Researcher: The target is acyl carrier protein from Phaeodactylum tricornutum: MKDNFTRLQSIVGKQLGIDPSKVKLESDFGRELGADSLDVVELVMAIEDEFEVNIEDQSASQIATVQDVLNYLERN

The starting antibody Fv, numbered sequentially along each chain, is: VH: QVQLQESGPGLVKPSETLSLTCTVSGFLSTKDLWHWVRQAPGKGLEWLGVISVEGHTAYNTPFTSRLTISVDTSKNQFSLKLSSVTAADTAVYYCARTDTVTLNHWGQGTLVTVSS VL: EIVLTQSPDFQSVTPKEKVTITCRASQSSYAPAHWYQQKPDQSPKLLIKHDSERMSGIPSRFSGSGSGTDFTLTINSLEAEDAATYYCQQNKNSFYTFGQGTKLEIK

The two are predicted to dock like this:
């Protein structure tokens, strides 16, 4: 059984082309993982597909870290 | 279902600007990315660049100085301008959409010939 | 910048035979490979996403595998309608790259 954090590490690793094990809860997508605005759009798409959720633009704009995504998934 | 249609002049003179528009059925979703890809006659696919609805772009390295991709949400269109064209820019130009992971929806393509 | 090199460039194949197309990335990354089919005078069609996930409606004779720098598309029992050009593709940091293509013809 994989938890949401492990699944999210895999998604981020694939989208940004980095080692999933370097993705931490506190990792900032832009400042620490090198994601630009286009990368964030692609990340949100991949998260929606994996977790079968719909992330509204308002909610997506509030996401900066891996923890932010996990918090969103817990509420929804 | 999203459909994409390329339009623009089929003939462009050398040194001028190639200009194409892709019209999208429905609306331009903020959750999608919009691409231009070309294919010279008898050759392979060449990715040109991508734009988000919010206007963020990325361009393939050889084209960074000549290529502009733009979006007009009021018309459900995105566009390509390629400046200073030569015969090497003769190709079929496709618009395409990333909807979840990669390029899953493609227009029919339009041939643009660069000739005097 | 990743360059994708496919092998072979061209192959003439007998129906019902197994065909293997390879795609080699110039750099190792965690990015998956995707595979497209393009028939003459048609737009490309996505066959396989994320190395091995067949798109809806794609026959089970198509399969994909690989990781790192080496990726493979396999057609386990070639049919006449599979005559086409096949492309691998990767995207990483919103930069997209295609292989040069592999053309398959039926003997």

Modeller: All the structures and binding outcomes we discuss are computed predictions, not measurements.

Researcher: If we make heavy V50W, do we lose affinity?

Modeller: Yes, predicted affinity falls sharply. Heavy Val50, in CDR-H2, only grazes target Leu38. With tryptophan there is no reliable placement of the antibody on the target, so its contacts cannot be read. The large ring may simply not fit where valine does. The starting design remains our reference.

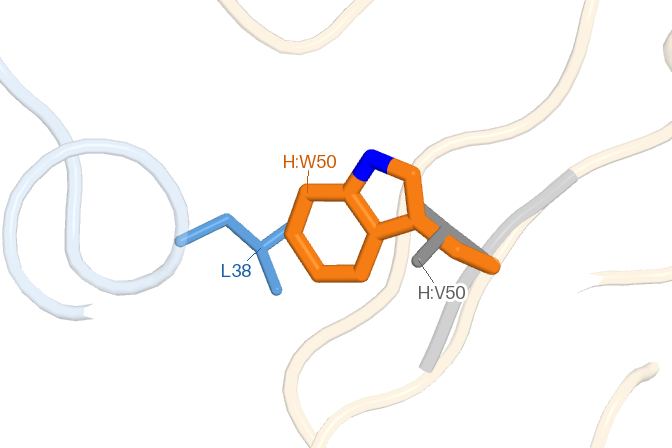
Heavy V50W is overlaid on the earlier design's pose near target Leu38, with the old side chain gray, the new one orange and target residues blue. Throughout, dashed lines are the polar contacts of just the one model drawn; only those that persist from model to model count as bonds in the text.

Researcher: Is the heavy T100K design a better binder than the reference?

Modeller: No, they are predicted to be on par. Heavy Thr100, in CDR-H3, brushes target Met45 and Ala46. Lysine lies against target Asp49 instead, and light Asn93 picks up target Leu16. The opposite charges form no salt bridge, which may be why nothing is gained. We keep threonine.

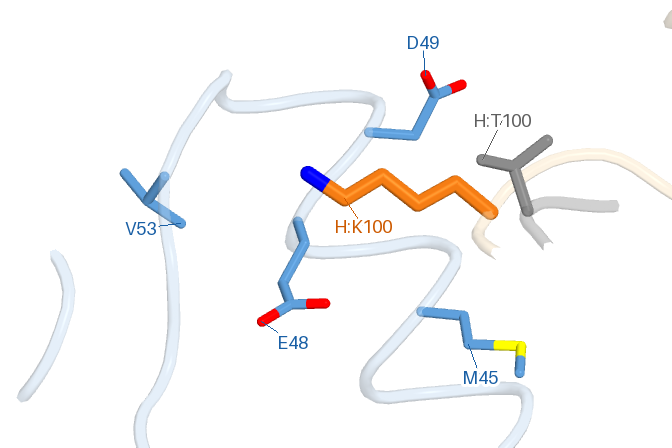
Heavy T100K is shown with target Met45, Glu48, Asp49 and Val53.

Researcher: What consequence does heavy V101P have for binding?

Modeller: Predicted binding becomes stronger. Heavy Val101, in CDR-H3, has no consistent contact with the target, whereas proline nestles against target Gln15, Glu42, Met45 and Ala46, all in helices. Heavy Thr100 also gains target Asp49, and light Asn93 gains target Leu16. Proline restricts the backbone, so it may hold the loop in a shape that fits this surface. That apparently outweighs bringing light Glu53 near the similarly charged target Asp49. This design becomes the reference.

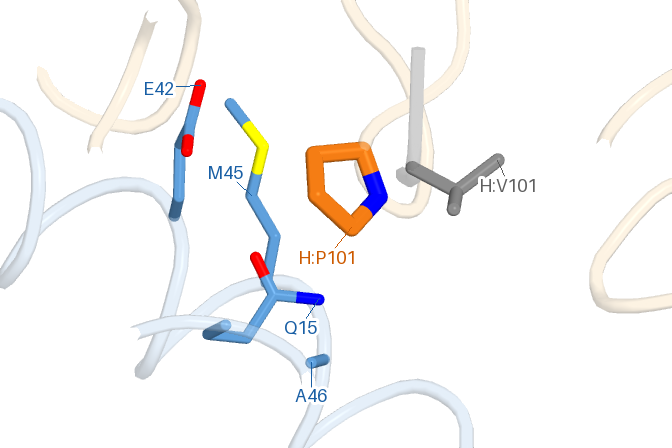
Heavy V101P is shown with target Gln15, Glu42, Met45 and Ala46.

Researcher: How does light N93H look for binding?

Modeller: Unremarkable, with modelled binding about the same. Light Asn93, in CDR-L3, touches target Leu16 and shares a backbone-to-backbone hydrogen bond with target Gln15. Histidine keeps both and adds hydrogen bonds to target Asp39 and the Leu16 backbone, while heavy Pro101 loses target Gln15. New hydrogen bonds replace ones made with water, which may leave little net benefit. The reference stands.

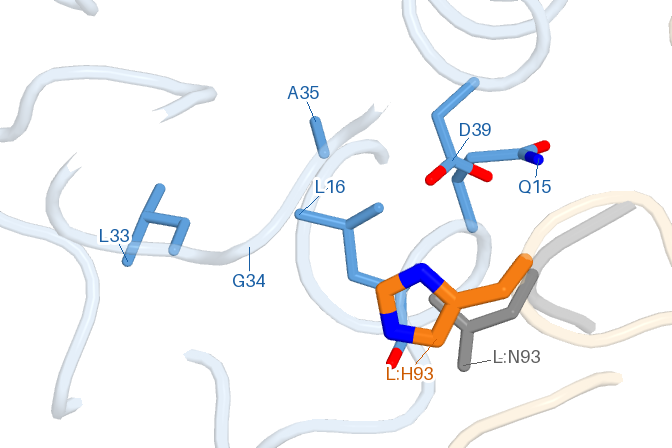
Light N93H is shown with target residues including Gln15, Leu16 and Asp39.

Researcher: Does heavy D32K cost us affinity?

Modeller: No, we are predicted to gain it. At this CDR-H1 position, aspartate and lysine alike only skim target Val41 and Met45, so the local contacts do not explain the gain. Elsewhere, light Lys92 picks up target Leu16. The target is acidic, and swapping a negative charge for a positive one plausibly improves attraction at a distance. We carry this design forward as the reference.

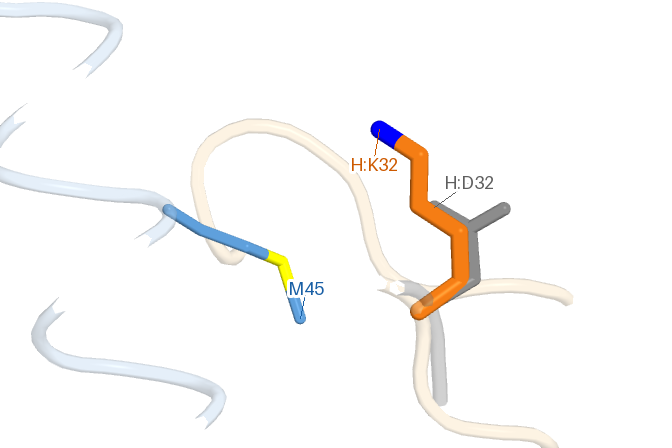
Heavy D32K is shown with target Met45.

Researcher: Does the heavy T30I design bind better than the reference?

Modeller: No, the prediction puts them level. Heavy Thr30, in CDR-H1, hydrogen bonds to target Asp57, and isoleucine rests against the same residue without that bond. This suggests that the bond contributes little, or that packing makes up for it. Threonine stays.

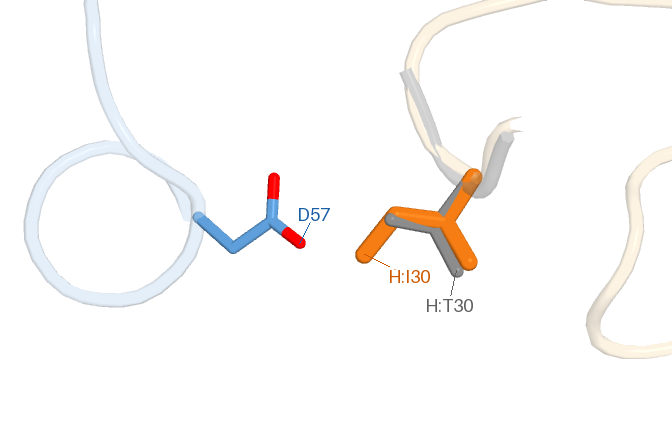
Heavy T30I is shown with target Asp57.

Researcher: What does light K49I do to binding?

Modeller: Binding is predicted to strengthen. Light Lys49, a framework residue, forms a salt bridge with target Asp49, while isoleucine makes no lasting target contact. Heavy Thr100 now settles against target Met45 and Ala46, although heavy Leu33 loses target Leu38 and heavy Pro101 loses target Gln15 and Glu42. This mixed exchange offers no clear explanation. Perhaps CDR-H3 sits better on the helix, and the salt bridge was not repaying the cost of stripping water from its charges. This is the new reference.

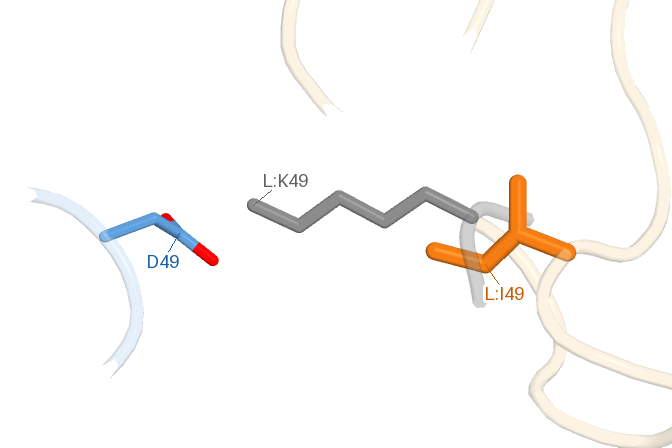
Light K49I is shown with target Asp49.

Researcher: How does light S94L look for binding?

Modeller: Very poor; predicted binding deteriorates greatly. Light Ser94, in CDR-L3, touches target Leu38 and hydrogen bonds to both the side chain and backbone of target Asp39. Leucine lies against target Leu38, Asp39 and Glu42 but makes none of those bonds. Light Asn93 also loses its backbone bond to target Gln15. Heavy His56 gains a bond to target Ser37 and light His50 reaches target Lys14, but covering acidic groups with a nonpolar side chain probably costs more. We keep serine.

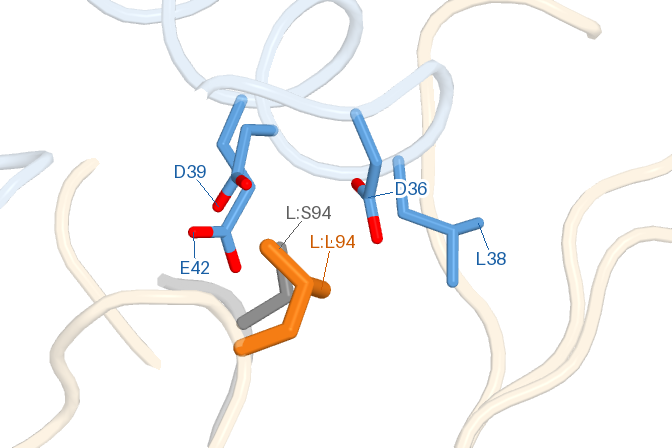
Light S94L is shown with target Asp36, Leu38, Asp39 and Glu42.

Researcher: If we make light S94F, do we lose affinity?

Modeller: Yes, computed affinity drops steeply. Phenylalanine contacts target Asp36, Leu38 and Asp39, and its backbone still bonds to that last residue, but serine's side-chain hydrogen bonds are gone. As with leucine, the likely problem is a nonpolar group that leaves the carboxylates without a partner. The reference is unchanged.

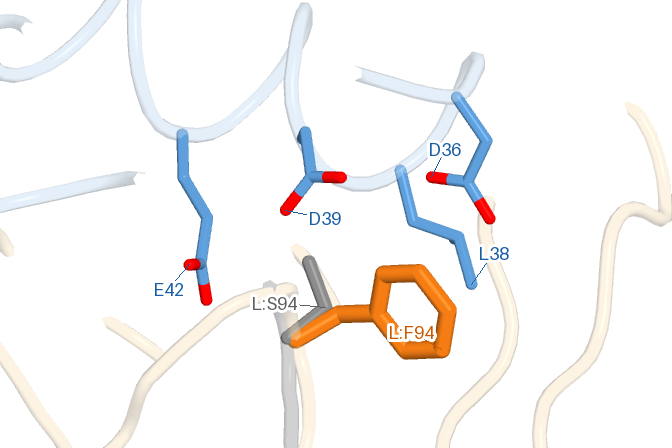
Light S94F is shown with target Asp36, Leu38, Asp39 and Glu42.

Researcher: Is the heavy H56N design a better binder than the reference?

Modeller: No, they are expected to bind about equally. Heavy His56, in CDR-H2, leans on target Ser37 and Leu38. Asparagine hydrogen bonds to the first and still touches the second, while heavy Lys32 closes in on target Met45. Either polar side chain seems adequate here, and we retain histidine.

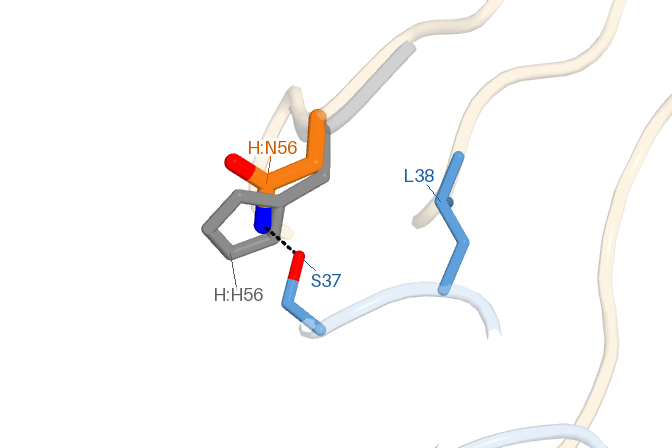
Heavy H56N is shown with target Ser37 and Leu38.

Researcher: What consequence does light P32R have for binding?

Modeller: Modelled binding becomes weaker. Light Pro32, in CDR-L1, sits against target Lys14. Arginine keeps the contact but places its positive charge beside the lysine's, so repulsion is the likely cause, perhaps along with lost loop rigidity. Even an acidic target has positive spots. Proline stays.

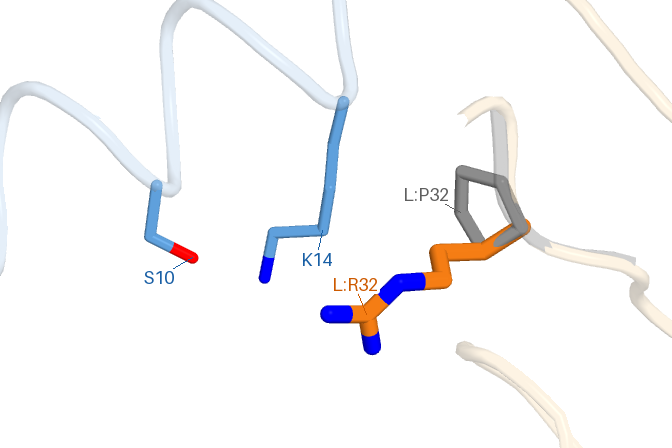
Light P32R is shown with target Ser10 and Lys14.

Researcher: How does light S94K look for binding?

Modeller: Neutral, with predicted binding essentially unchanged. Lysine gives up serine's side-chain hydrogen bonds but forms salt bridges with target Asp36 and Asp39. It preserves the contact with target Leu38 and its backbone bond to target Asp39, and heavy His56 gains a bond to target Ser37. Since a long side chain is tolerated, leucine and phenylalanine probably suffer more from their lack of polarity than from size. The reference keeps serine.

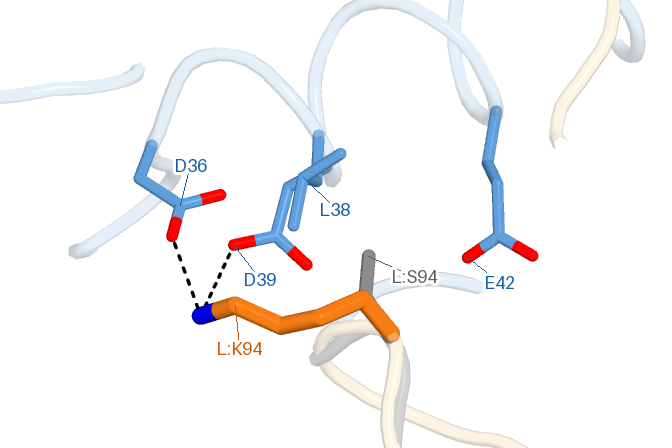
Light S94K is shown with target Asp36, Leu38, Asp39 and Glu42.

Researcher: Do we lose affinity with heavy K31D?

Modeller: Yes, predicted affinity falls. Heavy Lys31, in CDR-H1, lies along target Glu48 and forms a salt bridge with it, while hydrogen bonding to target Asn54 and the backbone of target Ile55. Aspartate loses all of this and puts a negative charge near that glutamate, presumably turning attraction into repulsion. We keep lysine.

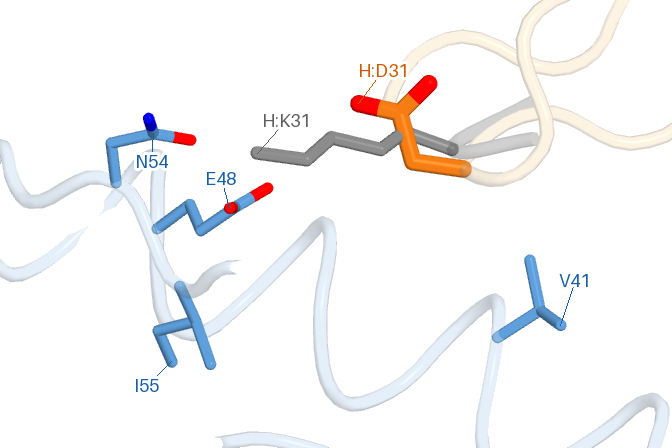
Heavy K31D is shown with target Val41, Glu48, Asn54 and Ile55.

Researcher: Does the light Y30L design bind better than the reference?

Modeller: No, it is predicted to be a far poorer binder. Light Tyr30, in CDR-L1, spreads across target Gly17, Ile18, Asp19 and Pro20 and hydrogen bonds to the aspartate. Leucine loses that bond and the contact with target Pro20, and light Asn93 loses its backbone bond to target Gln15. New bonds from heavy Thr100 to the backbone of target Met45 and Ala46 do not compensate. This stretch of the target appears to favor a broad ring with a polar tip, and tyrosine stays.

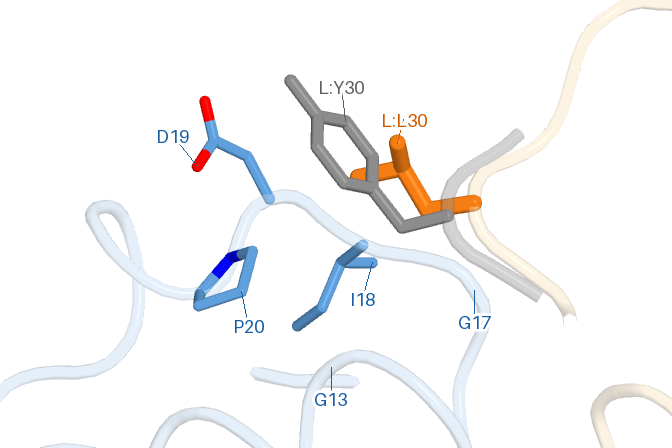
Light Y30L is shown with target Gly13, Gly17, Ile18, Asp19 and Pro20.

Researcher: What effect does light N93F have on binding?

Modeller: Next to none, according to the prediction. The backbone bond to target Gln15 gives way to packing against target Leu16, Ile18, Gly34 and Asp39. Meanwhile, the heavy Pro101 backbone bonds to target Gln15, heavy Leu33 regains target Leu38, and light His50 meets target Lys14. Together with the histidine result, this suggests a tolerant position where different contacts serve equally well. We stay with asparagine.

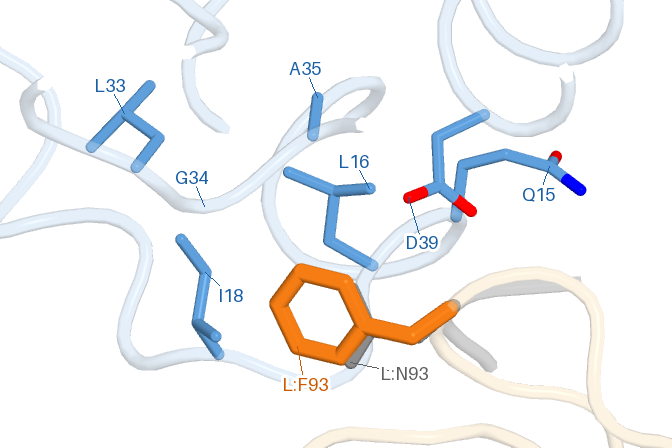
Light N93F is shown with target residues including Gln15, Leu16, Ile18, Gly34 and Asp39.

Researcher: How does light A31D look for binding?

Modeller: Poor; computed binding deteriorates. Alanine and aspartate at this CDR-L1 position both make only glancing contact with target Lys14 and Gly17, and heavy Leu33 gains target Leu38, so the contacts do not account for the loss. Aspartate forms no salt bridge with the lysine, and its charge may be unwelcome near an acidic protein. Alanine stays.

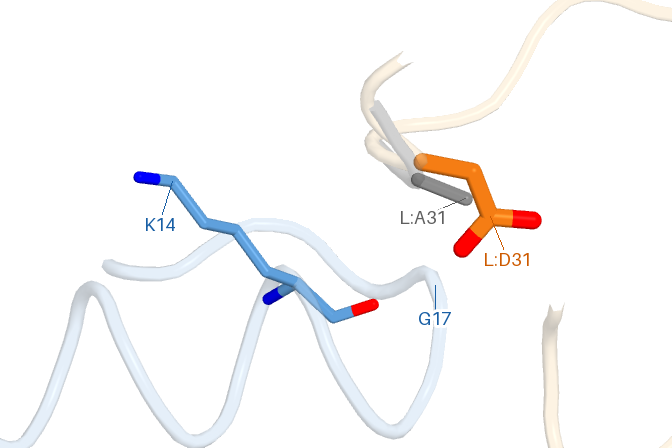
Light A31D is shown with target Lys14 and Gly17.

Researcher: If we make light Y30R, do we lose affinity?

Modeller: Yes, the predicted loss is large. Arginine touches target Ile18 and Asp19 and forms a salt bridge with the latter, but gives up tyrosine's contacts with target Gly17 and Pro20. Elsewhere, heavy Thr100 bonds to the backbone of target Met45 and light Lys92 reaches target Leu16. Both leucine and arginine cover less of this stretch than tyrosine, which suggests that the ring's fit matters more than charge pairing. The reference holds.

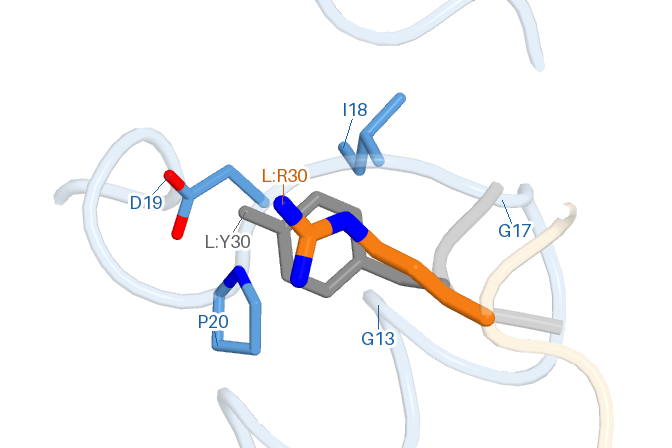
Light Y30R is shown with target Gly13, Gly17, Ile18, Asp19 and Pro20.

Researcher: Is the heavy K32I design a better binder than the reference?

Modeller: No, it is modelled as a poorer one. Like lysine, isoleucine scarcely reaches target Val41 and Met45. Light Ser94 gains a hydrogen bond to target Glu42, while heavy Thr100 loses target Met45. Lysine outperforms both aspartate and isoleucine with similar local contacts, which supports the idea that the positive charge itself helps. We keep it.

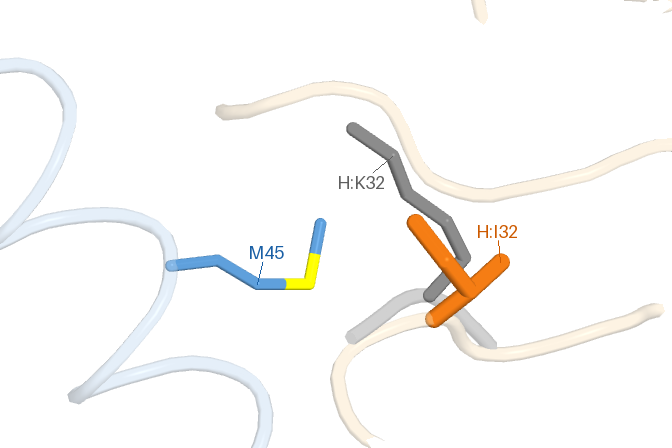
Heavy K32I is shown with target Met45.

Researcher: Which design is best overall?

Modeller: The one with heavy D32K + heavy V101P + light K49I. It is predicted to bind far better than the starting design, and its interface is modelled with confidence. Its sequence is: VH: QVQLQESGPGLVKPSETLSLTCTVSGFLSTKKLWHWVRQAPGKGLEWLGVISVEGHTAYNTPFTSRLTISVDTSKNQFSLKLSSVTAADTAVYYCARTDTPTLNHWGQGTLVTVSS VL: EIVLTQSPDFQSVTPKEKVTITCRASQSSYAPAHWYQQKPDQSPKLLIIHDSERMSGIPSRFSGSGSGTDFTLTINSLEAEDAATYYCQQNKNSFYTFGQGTKLEIK

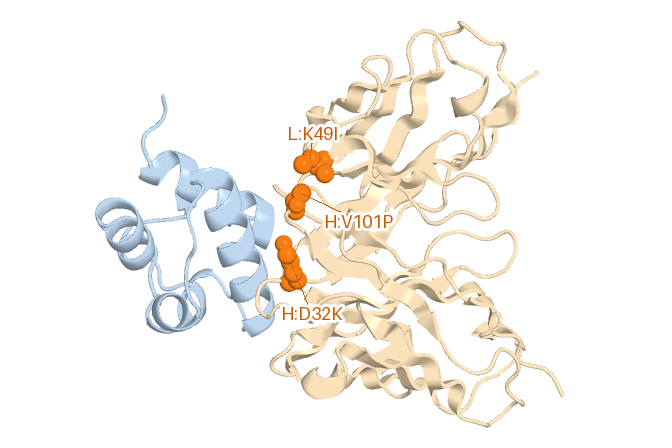
The final complex shows the target in pale blue and the binder in pale orange, with the side chains from heavy D32K + heavy V101P + light K49I as orange spheres.

Researcher: What does this target want from a binder?

Modeller: The predictions favor tyrosine at light 30 to cover target Gly17 through Pro20, a hydrogen bond donor such as serine or lysine at light 94 for target Asp39, and lysine at heavy 31 for target Glu48. Around these, heavy Leu33, Thr98 and Thr100 cover the helix bearing target Met45, and light Tyr96 bonds to target Glu42.

The predicted gains come from proline at heavy 101, lysine at heavy 32 and isoleucine at light 49, possibly through loop shape and long-range charge, since none is a main contact in the final interface. Heavy 30, 56 and 100 and light 93 tolerate the mutations tried without benefiting from them.

The predictions argue against tryptophan at heavy 50, nonpolar side chains at light 94, losing the ring at light 30, aspartate at heavy 31, heavy 32 or light 31, and a positive charge at light 32 beside target Lys14. An added contact or salt bridge does not by itself mean stronger predicted binding; it has to be weighed against the fit and hydrogen bonds it replaces.